Reshaping an antibody interface against a DUF3284 protein

The starting design was an antibody Fv lying across strands of a DUF3284 domain-containing protein from Bacillota. Every structure and binding outcome here was computed, and none was measured.

Target, possibly one domain of the protein: MKVSVELNVSDKEFYDVMMKSLQEELNHVSKKKLELKEGLKYKKKSTQRKGVGSEITVHIKRLVPNELYVATFNTAIDHTTISYKIDALNESKIKVTYEEVYENVSSQNVPAWRQKMAEKQSSKKAKKMFKEIEKFILNERSK

Starting design: VH: QVQLVQSGAEVKKPGASVKVSCKASGYTFTDYIDHWVRQAPGQGLEWMGYIYSKSGYTKYNEKFKGKATMTSDTSASTAYMELSSLRSDDTAVYYCARQPGFGEGDFYWGQGTTVTVSS VL: DIVMTQSPSTLSASVGDRVTITCKASQSVLSYLAWYQQKPGKAPKLLISDASTLQSGVPSRFSGSGSGTEFTLTISSLQPDDFATYFCQQYIVRPFTFGQGTKLEIK

The two are predicted to dock like this:
């Protein structure tokens, strides 16, 4: 699933919010102070699952300031790759392209229409999330 | 259909400057990105930078900072690239390529402008 | 900068042959990879974007595959019009970089 949204924020503002959120998560799941960098792996627990598939290994694949964030999320039953590609249109306007590639290790086939419906819902959720980040940034500017 | 028409070939002496133009004919976009790409004789392609039409916002390949200056005249649907302090190794074909936003698909290329720098 | 390396640099083939050109990236470019065709004295023509998406008006004998660091352009049955130079390009991060090119020549 891939979706693009234009936001009225700078590439630095968007990237910094993402990095701050990641650092806060890392501080929460690790007693050792870990540096957020390419190649970092850490484990966390799912808030939605129990038992099999509840442990998530996060692997930070790419961190290119103001341009790109790529990570993988791996469990016992599935693998997800996410990416945020940030392109500046001007000093306070960006295009964010979000991509999510999901794989289930069971290799079961899902009907095409069901997969398309799930991707459509995931795309709508991602667009809503980007607009919420935009609102947060714009609100922080006024402080 | 969109066609990009570039200004004609230029022959310059070292130390001079040149300004290449790239104008859309037919359909006109108001919100687009123009990329500039050069190709030296017998060589591959080199991305020089881009300019966003509405704001004039630019990003340059570091290799060409100080050499190239990109500008845009959105009312004329025309992009410009000026090369300063020309040297013989600036001899190349210079292409503009227009993209509606960032993503896959629809690049529209100009025919190229040959700039020759010789003493 | 991400270095894009094509192989082979020159390829000789006959009409009807199946041809494969490869492109390797020094770092992962995910699917942000394009293939261009260029004939002498002409501007490049976009064939494939997003690693595998065939552009409108491009013959179906062209196909692209790969992700991450290794990509292929395949021409399933060469036609006379296909003899040209081919470039890959990454557009994941700036500067956007091209491969050095593969010249496809008639045998």
């Amino acid at each position: 699933m891939k979706v693009s949204v234009e936001l009225n924020v700078s590439d630095k503002e968007f990237y910094d919010v993402m990095m701050k959120s990641l650092q806060e998560e890392l501080n929460h799941v690790s007693k050792k102070k870990l540096e957020l960098k390419e190649g970092l792996k850490y484990k966390k627990k799912s808030t939605q699952r129990k038992g099999v598939g509840s442990e998530i290994t996060v692997h930070i694949k790419r961190l290119v300031p103001n341009e790109l964030y790529v990570a993988t999320f791996n469990t016992a039953i599935d693998h997800t790759t996410i990416s945020y590609k940030i392109d500046a249109l001007n000093e306070s306007k960006i295009k964010v392209t979000y991509e999510e590639v999901y794989e289930n290790v069971s290799s079961q086939n899902v009907p095409a229409w069901r997969q398309k419906m799930a991707e459509k819902q995931s795309s709508k959720k991602a667009k809503k999330m980007f607009k919420e980040i935009e609102k947060f940034i714009l609100n922080e500017r006024s402080k | 259909q969109v066609q990009l028409v570039q200004s004609g070939a230029e022959v310059k002496k070292p130390g001079a400057s040149v300004k290449v133009s790239c104008k859309a004919s037919g359909y006109t976009f108001t919100d687009y990105i123009d990329h500039w790409v050069r190709q030296a004789p017998g060589q591959g392609l080199e991305w020089m930078g881009y300019i966003y039409s509405k704001s004039g916002y630019t990003k340059y390949n570091e290799k060409f900072k100080g050499k190239a200056t990109m500008t845009s005249d959105t009312s004329a649907s025309t992009a410009y690239m000026e090369l300063s302090s020309l040297r013989s190794d600036d001899t190349a074909v210079y292409y503009c390529a227009r993209q509606p936003g960032f993503g896959e698909g629809d690049f529209y290329w100009g025919q190229g402008t040959t700039v020759t720098v010789s003493s | 900068d991400i270095v894009m390396t094509q192989s082979p640099s020159t390829l000789s083939a006959s009409v009807g042959d199946r041809v494969t050109i490869t492109c390797k990236a020094s770092q992962s470019v995910l699917s942000y990879l394009a293939w261009y065709q260029q004939k002498p004295g002409k501007a490049p023509k976009l064939l494939i974007s997003d690693a595998s998406t065939l552009q409108s008006g491009v013959p179906s004998r062209f196909s692209g595959s790969g992700s991450g660091t290794e990509f292929t352009l395949t021409i399933s049955s060469l036609q006379p019009d296909d003899f040209a130079t081919y470039f890959c390009q990454q557009y994941i991060v700036r500067p956007f970089t091209f491969g050095q090119g593969t010249k496809l020549e008639i045998k």

Numbering runs sequentially along each chain. H: and L: mark the antibody's heavy and light chains, and unprefixed residues are the target's. The heavy chain gathered aromatic side chains around A88 to E91. The light chain covered the hydrophobic V64, L68 and V70 and made polar contacts with K2, R62, E67 and K85.

The first candidate changed E to D at position H:104, V to T at L:93 and R to Y at L:94. H:E104 had no stable contact, L:V93 touched V64 and L68, and L:R94 formed a salt bridge with E67. Predicted affinity was essentially unchanged, so the starting design stayed. L:T93 lost V64, while L:Y94 held E67 through its backbone and hydrogen-bonded to D87. Losses and gains may have balanced.

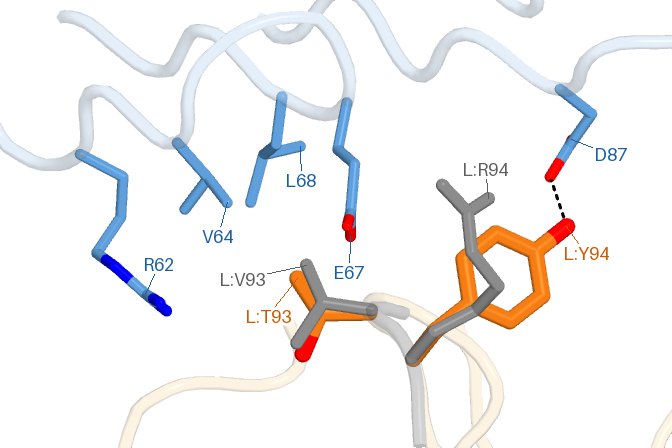
V to T at L:93 and R to Y at L:94, with old side chains gray, new ones orange and target residues, including V64, E67, L68 and D87, blue. The close-ups each come from a single predicted structure, whose polar contacts are dashed; the discussion ignores those that don't recur across predictions.

Next came L to Q at position L:30 and V to F at L:93. The leucine had rested against V70, the valine against V64 and L68. Predicted affinity decreased sharply. No reliable binding arrangement emerged, but added polarity and bulk may have suited this hydrophobic patch poorly.

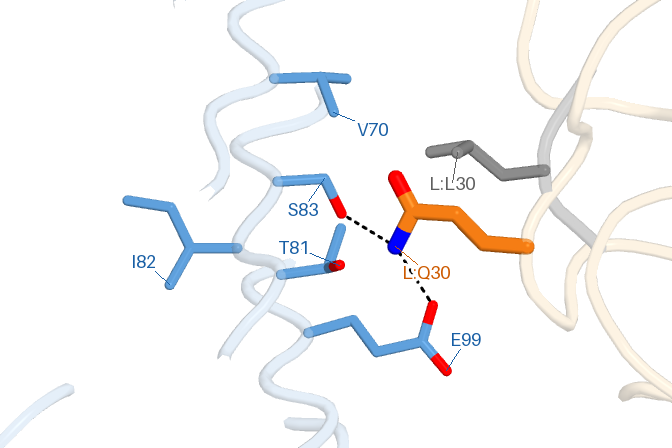
L to Q at L:30, with target V70, T81 and S83.

Another candidate paired E to Y at position H:104, outside the contacts, with Y to F at L:32, which touched K2 and K85. The modelled interaction got weaker. H:Y104 found no partner, L:F32 kept both lysines and added T97, and H:F102 settled against K95. These contacts do not explain the decline.

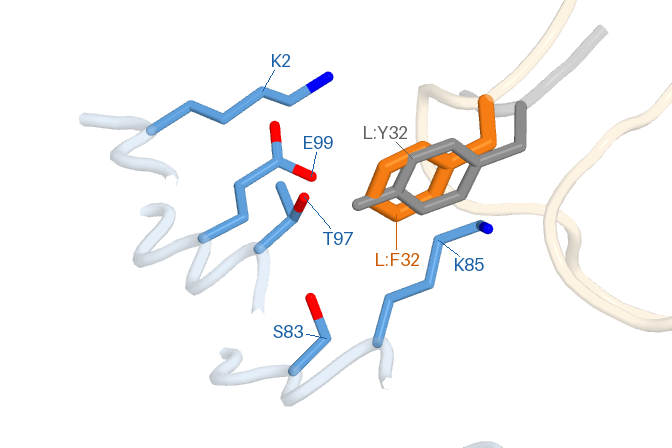
Y to F at L:32, with target K2, K85 and T97.

Y to T at position H:50 came with G to N at H:103 and R to Y at L:94. The old residues had, respectively, hydrogen-bonded to the A88 backbone, grazed K95 and paired with E67. Predicted binding stayed about level, and the changes were not kept. The antibody sat differently, with H:T50 disengaged, H:N103 against D87 and L:Y94 bonded to R62, so the new contacts perhaps just replaced the old.

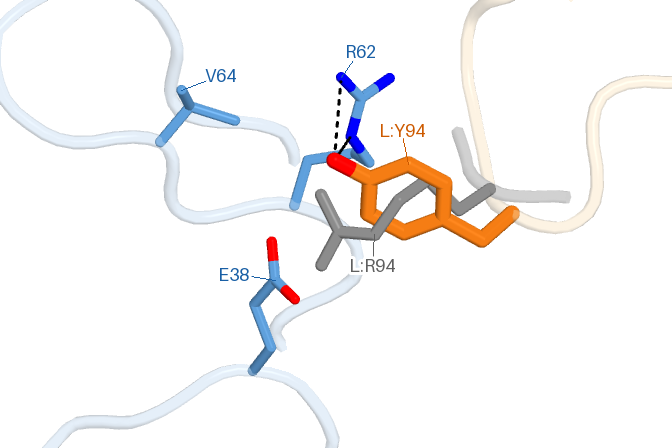
R to Y at L:94, with target R62 and V64 and the old binder overlaid on the new pose.

The next changes were Y to R at position H:52, G to Q at H:103 and I to V at L:92. The tyrosine had touched L89, the glycine had grazed K95, and the isoleucine had met L68. Predicted affinity increased, making this the best design so far. H:R52 still lay against L89 and also hydrogen-bonded to its backbone, L:V92 kept L68, and H:Q103 had no lasting contact. Arginine's ability to reach a backbone carbonyl may have helped, though its effect was not isolated.

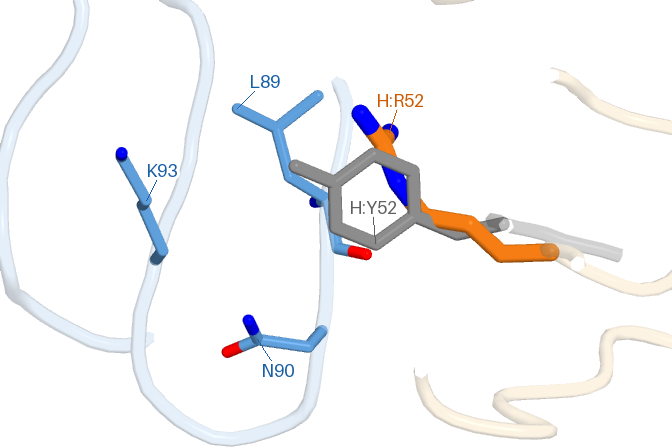
Y to R at H:52, with target L89, N90 and K93.

On that background, Y to D at position H:57 and V to E at L:92 replaced a ring spanning A88, N90 and E91 and a valine touching L68. The pair was predicted to destabilize the complex greatly. The antibody could not be placed reliably. Plausibly, carboxylates were unwelcome beside the acidic E91 and the nonpolar L68.

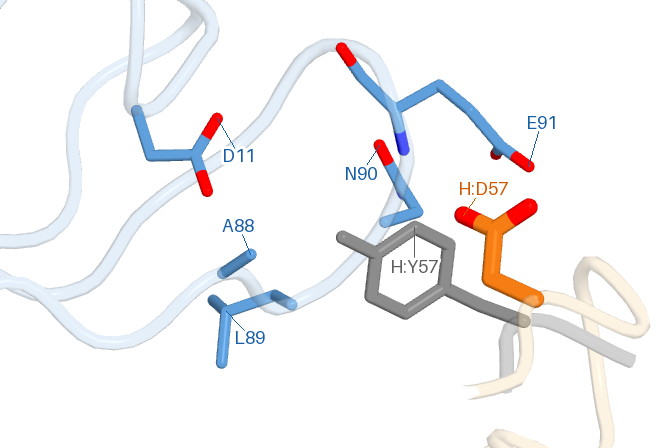
Y to D at H:57, with target A88 to E91 and the variant overlaid on the earlier pose.

F to L at position H:102 was then combined with R to K at L:94. The phenylalanine had touched L89 and bonded to K95 through its own backbone, while the arginine paired with E67. This candidate was a better predicted binder, and both changes were carried forward. H:L102 preserved those contacts and added E6, and L:K94 retained the salt bridge. Either smaller side chain may have fitted more comfortably.

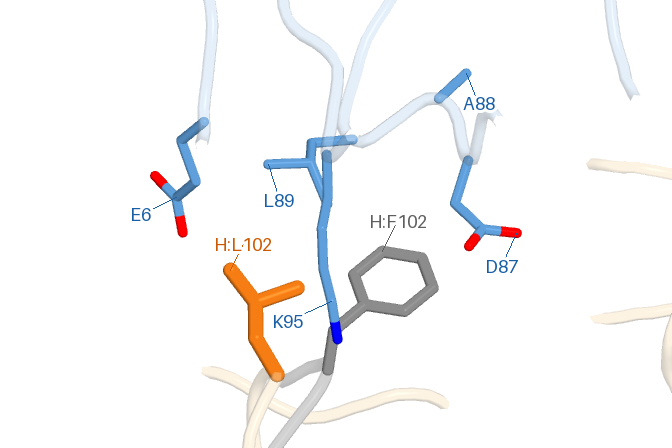
F to L at H:102, with target E6, L89 and K95.

The following candidate changed S to V at position H:55 and Y to N at H:57. The serine had hydrogen-bonded to the L89 backbone, and the tyrosine had covered A88 to E91. Together the changes were predicted to diminish binding. H:V55 touched E91, H:N57 lost contact, and the antibody shifted, loosening its hold on R62. New contacts, including a salt bridge from H:R52 to D11, apparently could not compensate.

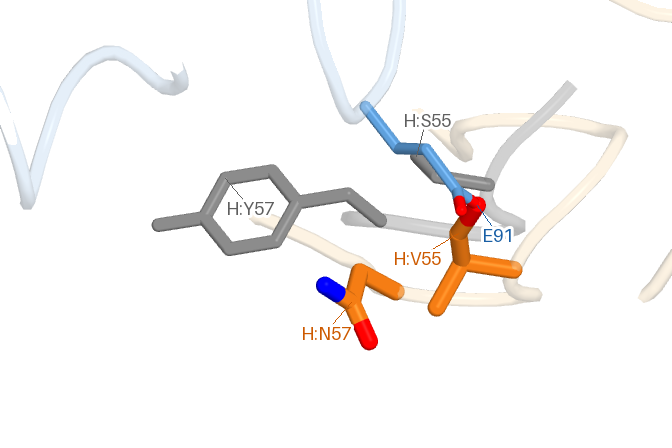
Y to N at H:57 and S to V at H:55, with target E91 and the old binder overlaid on the new pose.

S to L at position H:55 and V to Y at L:92 altered the same serine and the valine beside L68. The modelled interaction got much weaker. No dependable pose was found. Losing the serine hydroxyl, crowding L68, or both could be responsible.

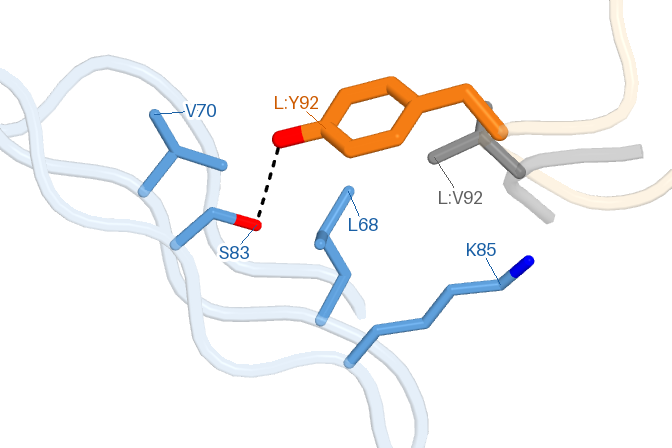
V to Y at L:92, with target L68, V70 and K85.

R to Y at position H:52 and L to F at H:102 restored two starting residues. The arginine by now bonded to the A88 backbone, the leucine met E6 and K95, and both touched L89. Predicted affinity decreased. H:Y52 kept L89 without the hydrogen bond, while H:F102 left E6 and reached D87 and A88. Although H:Y50 regained its bond to A88, at least one restored ring seemed a poorer fit.

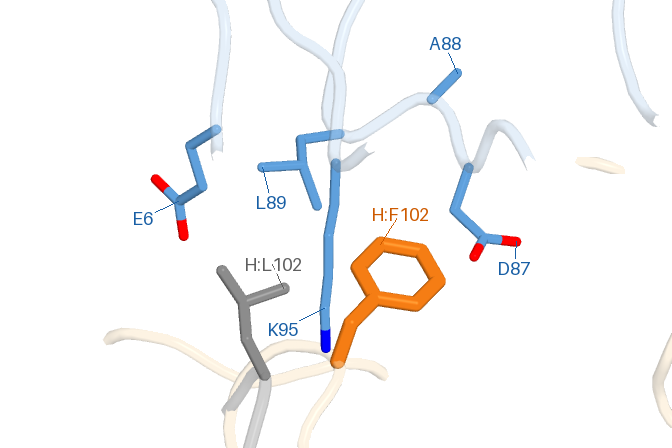
L to F at H:102, with target E6, D87, L89 and K95.

F to S at position H:29 and I to T at H:33, neither in stable contact with the target, accompanied K to S at L:94, the salt-bridge partner of E67. The combination was predicted to boost binding and became the best design so far. L:S94 hydrogen-bonded to E67 through both backbone and side chain, the new heavy-chain residues stayed out of contact, and L:Y32 and L:D50 lost K2. The salt bridges to E67 and K2 thus seemed dispensable, though the contacts leave the gain unexplained.

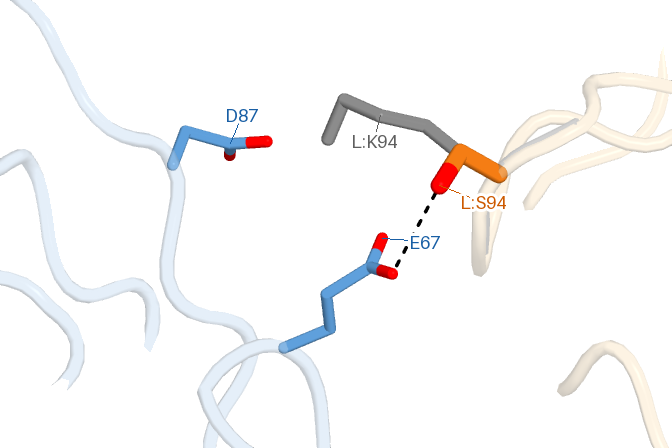
K to S at L:94, with target E67 and D87.

From there, a candidate changed R to M at position H:52, Y to N at H:57 and V to F at L:93. The heavy-chain pair had held A88 to E91, and the valine had touched V64, E67 and L68. It was a far poorer predicted binder. In a different pose, H:M52 only brushed E67, H:N57 had no partner, and L:F93 met K61 and V70. Disturbing both chains' anchors probably undid the original fit.

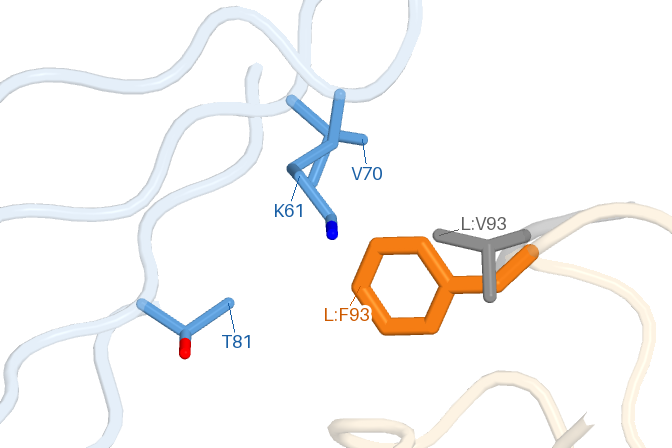
V to F at L:93, with target K61 and V70 and the old binder overlaid on the new pose.

Y to V at position L:32 and Y to D at L:91 replaced one ring resting on K85 and another skimming it. Predicted affinity decreased steeply. Both contacts persisted, but L:L30 traded V70 for S83, L:V92 reached K85, and L:V93 lost E67. The rings may have helped shape the light-chain loops.

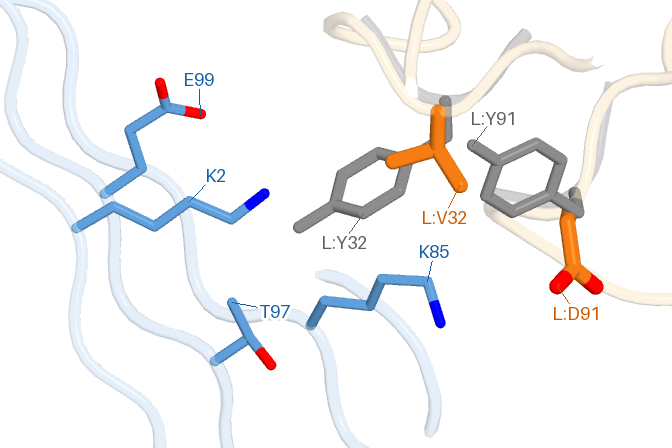
Y to V at L:32 and Y to D at L:91, with target K2, K85 and T97.

Another candidate combined Y to W at position H:50, R to K at H:52 and S to A at L:94. The tyrosine had brushed A88, the arginine had held A88 and L89, and the serine had bonded to E67. These changes were predicted to destabilize the complex. H:W50 and H:K52 reproduced the old contacts, but L:A94 kept only the backbone bond, and H:S55 lost its bond to L89. The missing hydrogen bonds are a plausible cause.

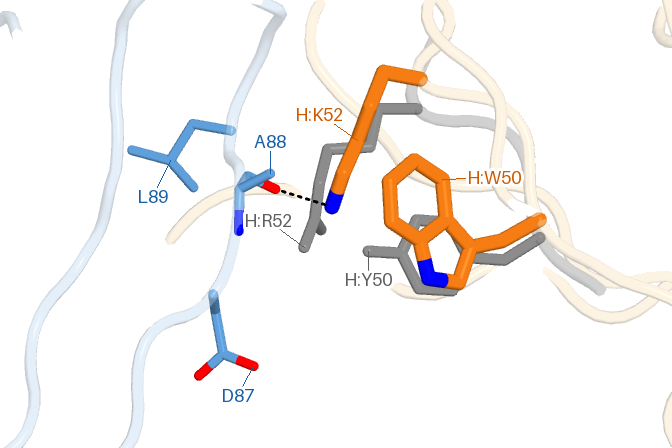
R to K at H:52 and Y to W at H:50, with target D87, A88 and L89.

R to Y at position H:52, L to F at H:102 and Q to G at H:103 again brought back starting residues. The arginine had held A88 and L89, the leucine had held L89 and K95, and the glutamine had grazed K95. The modelled interaction got weaker. H:F102 added D87, but H:Y52 lacked the bond to A88, H:G103 had no stable contact, and H:Y57 lost E91. As with the earlier reversal, the loss of arginine's hydrogen bond may have contributed.

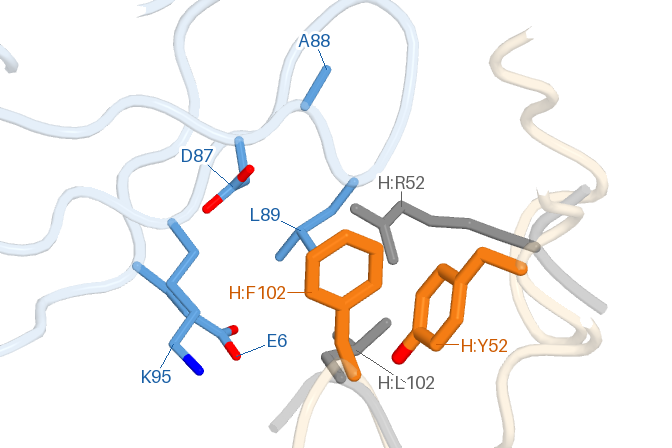
L to F at H:102 and R to Y at H:52, with target D87, A88, L89 and K95.

The best design overall carried H:S29, H:T33, H:R52, H:L102, H:Q103, L:V92 and L:S94. It was a far better predicted binder than the starting design, with a confidently modelled interface.

Final design: VH: QVQLVQSGAEVKKPGASVKVSCKASGYTSTDYTDHWVRQAPGQGLEWMGYIRSKSGYTKYNEKFKGKATMTSDTSASTAYMELSSLRSDDTAVYYCARQPGLQEGDFYWGQGTTVTVSS VL: DIVMTQSPSTLSASVGDRVTITCKASQSVLSYLAWYQQKPGKAPKLLISDASTLQSGVPSRFSGSGSGTEFTLTISSLQPDDFATYFCQQYVVSPFTFGQGTKLEIK

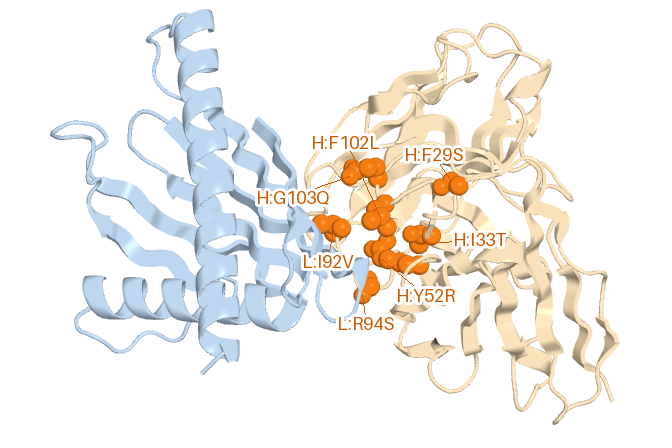
The final complex, with the target pale blue, the binder pale orange and side chains that differ from the start as orange spheres.

Against this target, the predictions favored a heavy chain that grips A88 to E91, with arginine at H:52 and serine at H:55 bonding to the target backbone, tyrosine at H:57 covering the stretch, and leucine at H:102 against L89. In the light chain they favored aliphatic residues at L:30, L:92 and L:93 over V64, L68 and V70, serine at L:94 beside E67, and tyrosines at L:32 and L:91 near K85, while L:Q27 and L:S28 held R62. They disfavored designs with aromatic bulk at L:92 or L:93, a charge at L:92, a polar residue at L:30, a hydrophobic one at H:55 or a small polar one at H:57. Because every candidate combined changes, each single-position preference remains an inference.